# Fitting a minibinder to an arginine-rich peptidase surface

The site on this Synechococcus sp. peptidase posed a mixed chemical problem. Its strands presented valine, isoleucine and leucine, which favor burial, beside arginines, whose charges need water or polar partners. A 71-residue minibinder met this surface with two helices and their connecting loop. All structures and binding effects described here were computed, and none was measured.

Target sequence: MLFFCGRRRVMQVEGYSMWPTLKPKDRVIVRPHNQHSELPAIGAIVVCIHPQQPSRRVIKRLSAVADHQLTILGDCPDASTDSREWGRIPRGHLIGEVVALVTRPLEQGS

Starting binder: NEEEKRELFYEILDLVLDPDYRFSENQFREIMKFILEELGEEGAREFLEAVKKEDKAKYEVLKRIFDELIQ

Each design was compared with the parent sequence, meaning the best binder up to that point. All swaps were in the binder.

## The first helix and the loop

Glu11Met + Asp20Gly replaced a first-helix glutamate that hydrogen-bonded to the backbone of target Arg9 and Val10, and a loop aspartate that grazed target Arg104 and Pro105. The design was predicted to bind far more loosely and had no reliable pose. Methionine cannot reproduce those hydrogen bonds, a plausible cause, although the swaps were not separated.

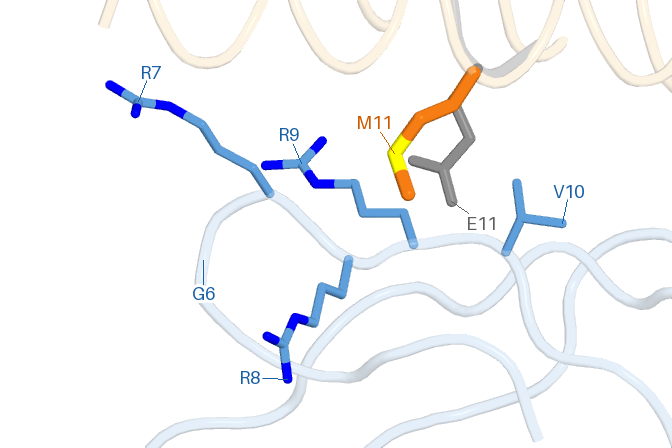
Glu11Met near target Arg8, Arg9 and Val10, with the old side chain gray, the new one orange and target residues blue. Only one of the repeated predictions is pictured each time, with dashes for its possible hydrogen bonds; the discussion ignores those that don't recur across predictions.

Arg22Leu + Phe23Tyr changed loop residues resting on target Pro105 and Val102, respectively. Together they were a large setback for predicted binding. The binder's placement became uncertain; an added hydroxyl beside a nonpolar valine may have contributed.

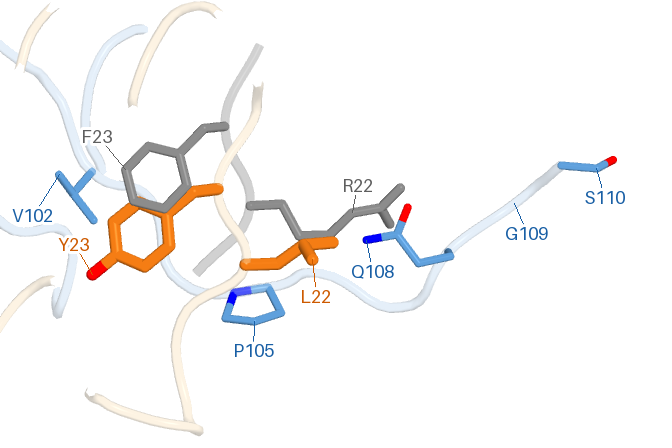
Arg22Leu + Phe23Tyr with target Val102 and Pro105.

## Across both helices and the strands

Glu30Lys reversed the charge of a second-helix residue lying against target Ala100. Predicted binding improved, and this became the parent sequence. The lysine only brushed target Val99 and Ala100, so its contacts did not explain the gain.

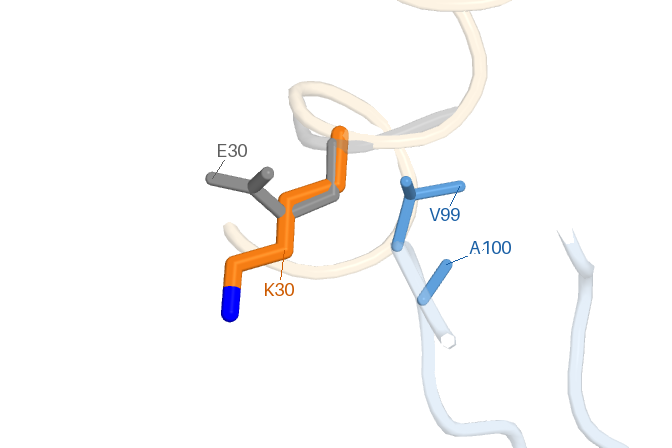
Glu30Lys beside target Val99 and Ala100.

Leu8Thr + Arg22Ile altered a first-helix leucine touching target Arg9 and a loop arginine that met target Pro105 and shared a backbone hydrogen bond with target Thr103. Modelling indicated improved binding, and both swaps were carried forward. The Arg9 and Pro105 contacts persisted without that hydrogen bond, while binder Asp18 gained a salt bridge to target Arg27 and binder Phe34 reached Arg9. The interface may have settled differently, but neither swap could be credited alone.

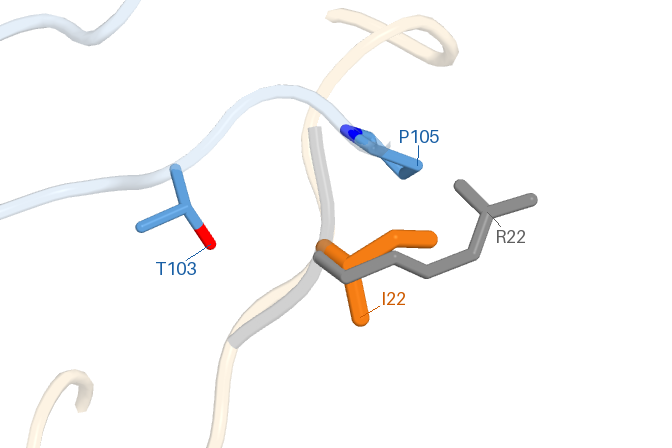
Arg22Ile with target Thr103 and Pro105.

Phe34Tyr added a hydroxyl to a second-helix ring nestled among target Arg9, Ile29, Arg31 and Val99. The prediction flagged a possible affinity loss, and the parent sequence stayed. Tyrosine hydrogen-bonded to Arg9 and kept the other contacts. Perhaps that bond did not repay the cost of taking the hydroxyl out of water.

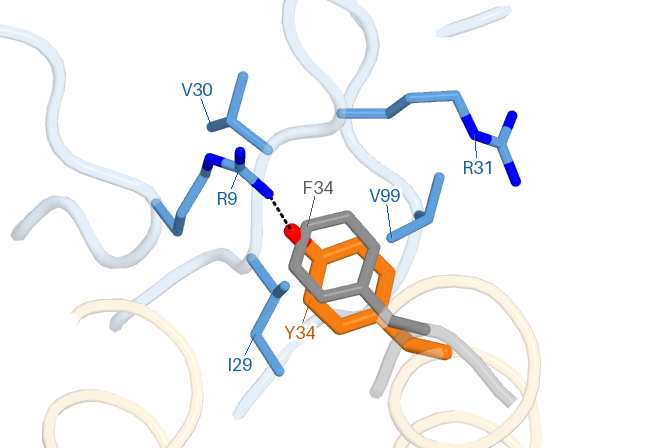
Phe34Tyr among target Arg9, Ile29, Arg31 and Val99.

Phe34Pro removed the ring from the same cluster. This mutant was expected to bind far less avidly than the parent sequence. No dependable pose emerged, probably because proline both disrupts helices and covers much less surface.

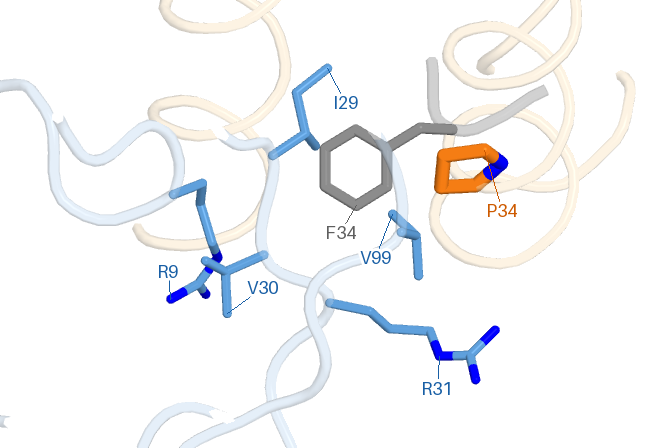
Phe34Pro with target Arg9, Ile29, Arg31 and Val99.

Glu11Asn shortened and neutralized the side chain that lay against target Arg9 and hydrogen-bonded to its backbone. The design was predicted to bind much more loosely. Asparagine merely skimmed target Arg8, Arg9 and Val10, suggesting that glutamate's reach, charge or both mattered.

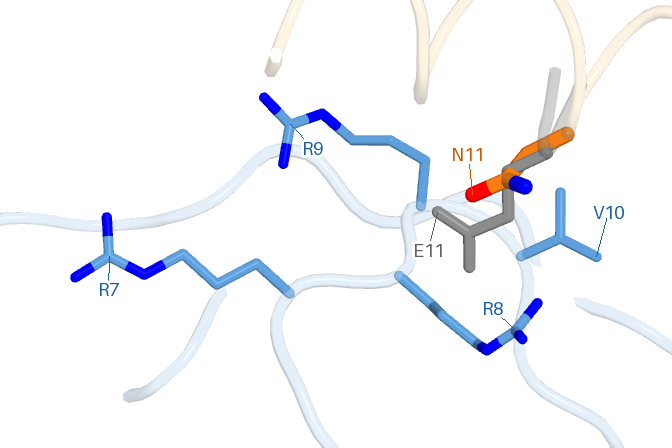
Glu11Asn beside target Arg8, Arg9 and Val10.

Asp18His + Ile31Val + Phe34Leu changed the loop's salt-bridge partner for target Arg27, a second-helix contact with target Ile29, and the neighboring ring. Introduced together, they were a major setback for computed binding. Histidine and valine scarcely reached their partners, and leucine retained only target Val99. Binder Ile12 and Leu15 also lost contact with target Ile29 and Val102, respectively, suggesting a general loosening attributable to no single swap.

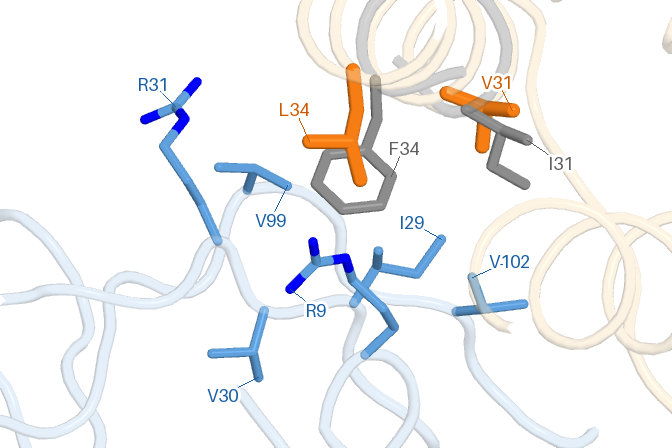
Ile31Val + Phe34Leu near target Ile29, Arg31, Val99 and Val102.

Glu37Ala removed a second-helix carboxylate paired with target Arg31. Predicted binding weakened relative to the parent sequence. Alanine made no lasting target contact, which implied that the salt bridge had been useful.

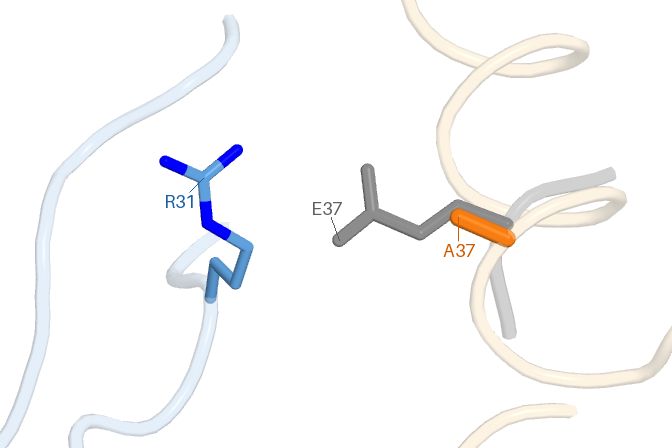
Glu37Ala with target Arg31.

Ile12Lys put a charge where the first helix leaned on target Ile29. The model showed severely impaired binding and could not place the binder with confidence. Burying a lysine against a hydrocarbon side chain, near arginines, was probably costly.

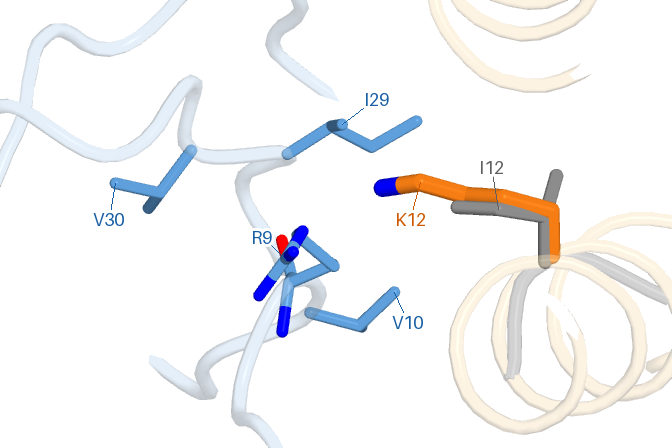
Ile12Lys laid onto the parent sequence's pose, with target Arg9, Val10 and Ile29.

Glu11Met + Tyr21Phe + Phe34Tyr changed the glutamate bonded to target Arg9, the ring over target Ile29, and a loop tyrosine. That tyrosine hydrogen-bonded to target Gln12, Arg27 and the Lys25 backbone, and lay against target Arg27, Val102, Thr103 and Arg104. The prediction flagged a large possible affinity loss, with no trustworthy pose. Lost hydrogen bonds may have compounded the cost of Phe34Tyr, but the share due to Tyr21Phe remained unknown.

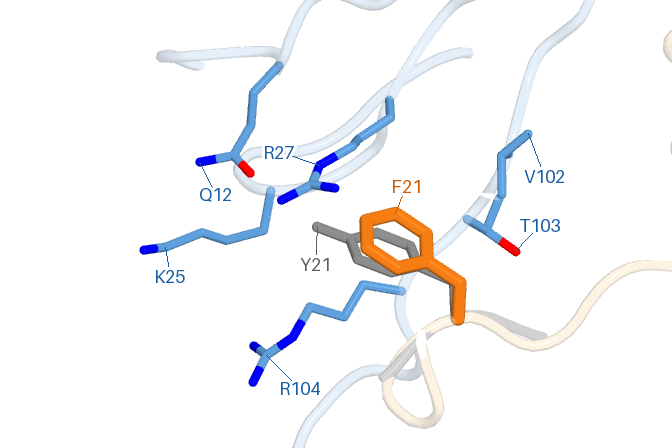
Tyr21Phe laid onto the parent sequence's pose, with target Gln12, Lys25, Arg27 and Val102.

Phe34Trp enlarged the ring among target Arg9, Ile29, Arg31 and Val99. The mutant was expected to bind much less avidly, and its pose was unresolved. Tryptophan may have been too bulky; alongside the other replacements, this suggested a space closely matched to phenylalanine.

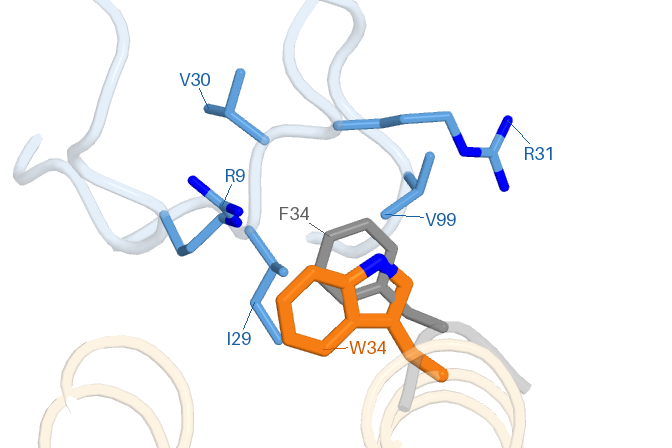
Phe34Trp among target Arg9, Ile29, Arg31 and Val99.

Ile12Trp placed an aromatic side chain at the first helix's contact with target Ile29. Predicted binding was far looser, and no convincing arrangement was found. With the lysine result, this suggested that the position needed compactness as well as nonpolar character.

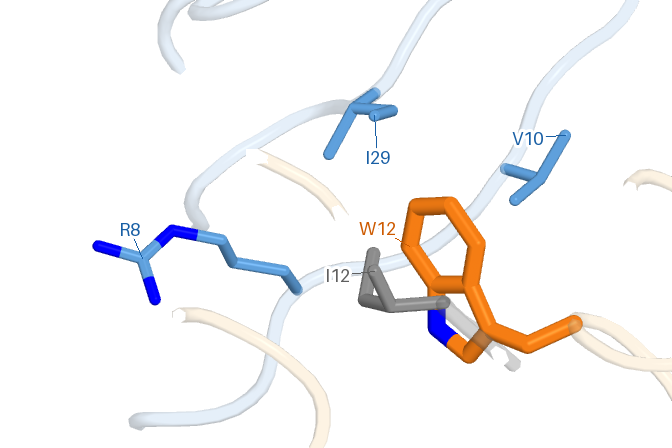
Ile12Trp near target Arg8, Val10 and Ile29.

## The arginine-rich rim

Glu38Lys reversed a second-helix charge that lightly touched target Arg9. It was a large setback for modelled binding. The lysine sat close to target Arg31, while binder Leu15 lost target Val102 and binder Phe34 lost Arg9. Repulsion between like charges probably disturbed the wider packing.

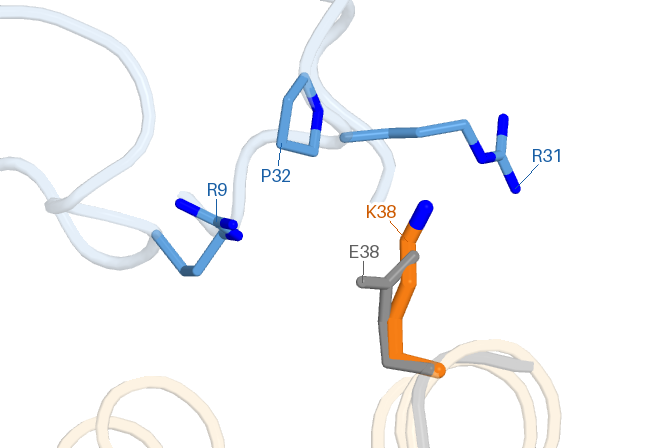
Glu38Lys with target Arg9, Arg31 and Pro32.

Glu4Gln + Thr8Gln changed first-helix residues near target Arg9, the glutamate grazing it and the threonine resting on it. Computed binding weakened sharply. Binder Gln4 met target Arg7, Gln8 kept the Arg9 contact, and binder Glu11 gained a salt bridge to target Arg8, but binder Phe34 lost Arg9. These contacts did not readily explain so large a drop, though removing negative charge may have mattered.

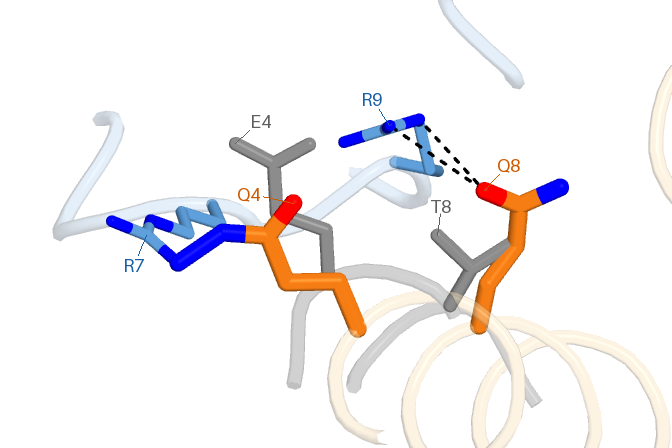
Glu4Gln + Thr8Gln beside target Arg7 and Arg9.

## The connecting loop and its neighbors

Ser24Pro changed a loop residue with no persistent target contact. The model indicated improved binding, and the swap joined the parent sequence. Proline made no steady contact either, but binder Gln27 now lay against target Leu101. Proline's restricted backbone may have held the loop in a suitable shape.

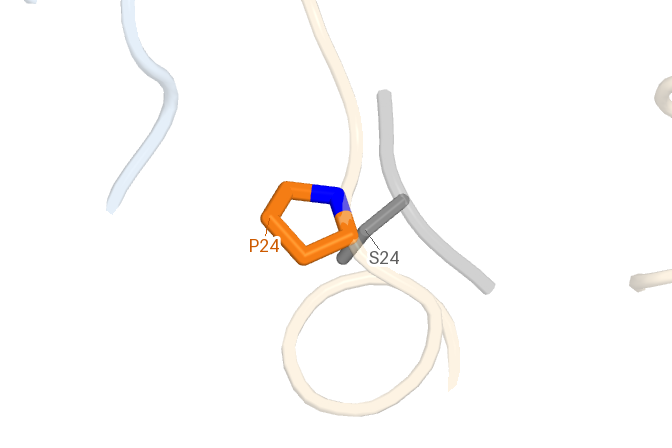
Ser24Pro, with no target residue near enough to be drawn.

Asp20Gly removed a side chain that by then formed a salt bridge with target Arg104. The prediction pointed to little or no affinity change, and aspartate was retained. Glycine only brushed target Thr103, Arg104 and Pro105, so the bridge apparently contributed little overall.

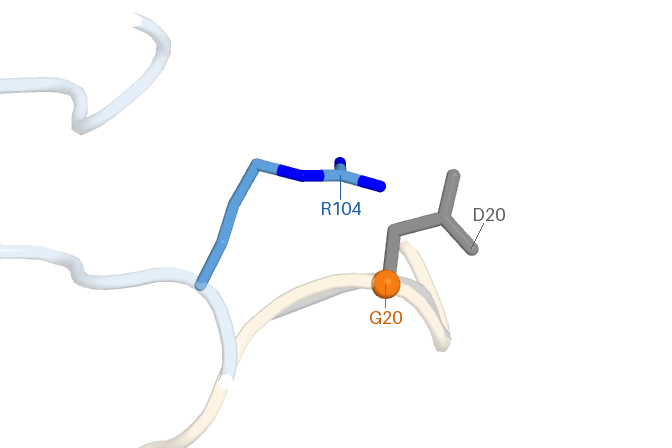
Asp20Gly beside target Arg104.

Tyr10Asn + Tyr21His + Phe23Ile replaced three aromatic residues. Binder Tyr10, in the first helix, had no stable target contact, and Phe23 touched target Val102. Binder Tyr21 hydrogen-bonded to target Arg27 and the Lys25 backbone while lying against target Asp26, Arg27 and Val102 through Arg104. The mutant was expected to bind more avidly and became the parent sequence.

Histidine kept the Lys25 bond and most of the packing, and isoleucine still touched Val102. Binder Ile22 gained a backbone hydrogen bond to target Thr103 and binder Pro24 reached target Leu101, although binder Asp20 lost its salt bridge. Smaller side chains may have let the loop seat better, but no swap was tested alone.

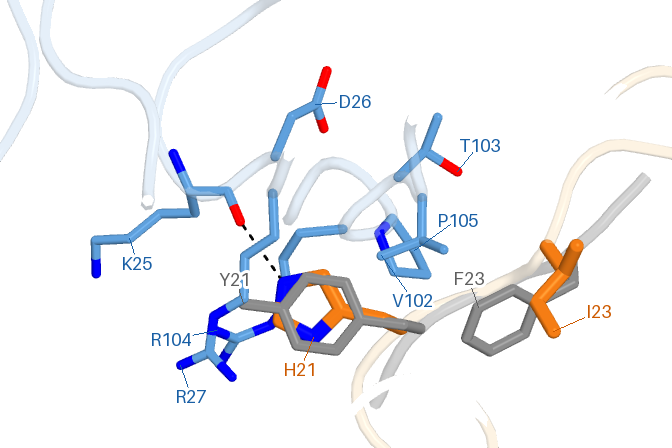
Tyr21His + Phe23Ile with target Lys25, Arg27, Val102, Thr103 and Arg104.

Ile12Val + Ile22Leu trimmed the residue on target Ile29 and reshaped the one engaging target Thr103 and Pro105. The design was predicted to bind about as tightly as the parent sequence and was not adopted. Both positions kept their contacts, consistent with tolerance for similar aliphatic side chains. Elsewhere, binder Glu11 gained a hydrogen bond to the backbone of target Val10, while binder Thr8 and Glu38 lost their interactions with target Arg9.

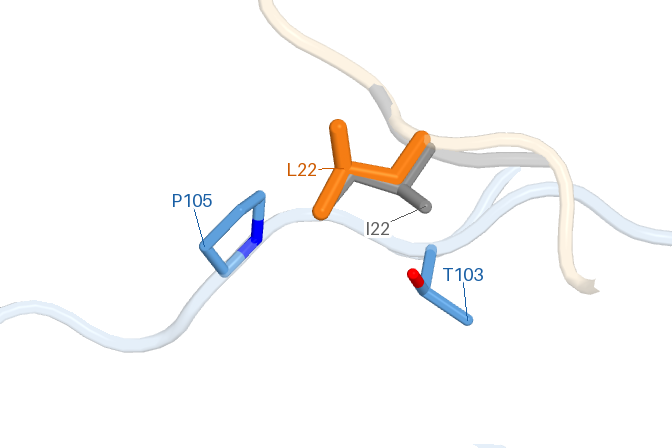
Ile22Leu beside target Thr103 and Pro105.

## The whole interface

The best design carried Leu8Thr + Tyr10Asn + Tyr21His + Arg22Ile + Phe23Ile + Ser24Pro + Glu30Lys. Its predicted binding was far better than that of the starting binder, and its interface was modelled with confidence.

Final binder: NEEEKRETFNEILDLVLDPDHIIPENQFRKIMKFILEELGEEGAREFLEAVKKEDKAKYEVLKRIFDELIQ

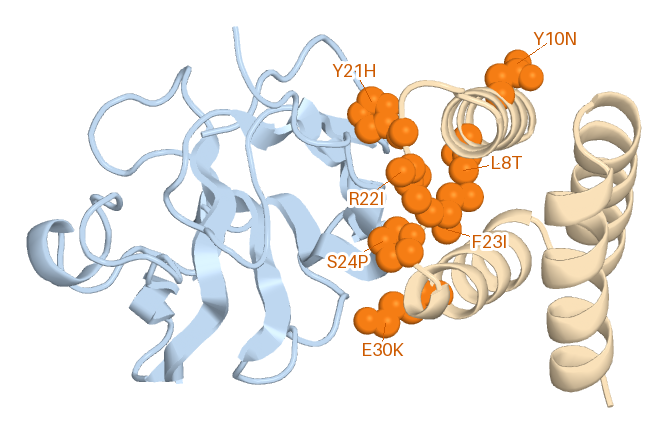
The final complex, with the target pale blue, the binder pale orange and side chains that differ from the start as orange spheres.

The predictions favored a nonpolar center, with binder Ile12, Leu15, Ile31 and Phe34 gathered around target Ile29. Position 12 suited a compact aliphatic residue, and position 34 preferred phenylalanine to every replacement tried. Around this center they favored acids: binder Glu11 at the backbone of target Arg9, Glu37 at target Arg31, Glu38 near Arg9 and, on less direct evidence, Glu4 and Asp18 at target Arg7 and Arg27.

In the binder's loop, the favored pattern was a hydrogen-bonding ring at 21, aliphatic residues at 22 and 23, and proline at 24. The predictions argued against lysine or tryptophan at 12, a short neutral side chain at 11, proline in place of Phe34, and positive charge beside target Arg31.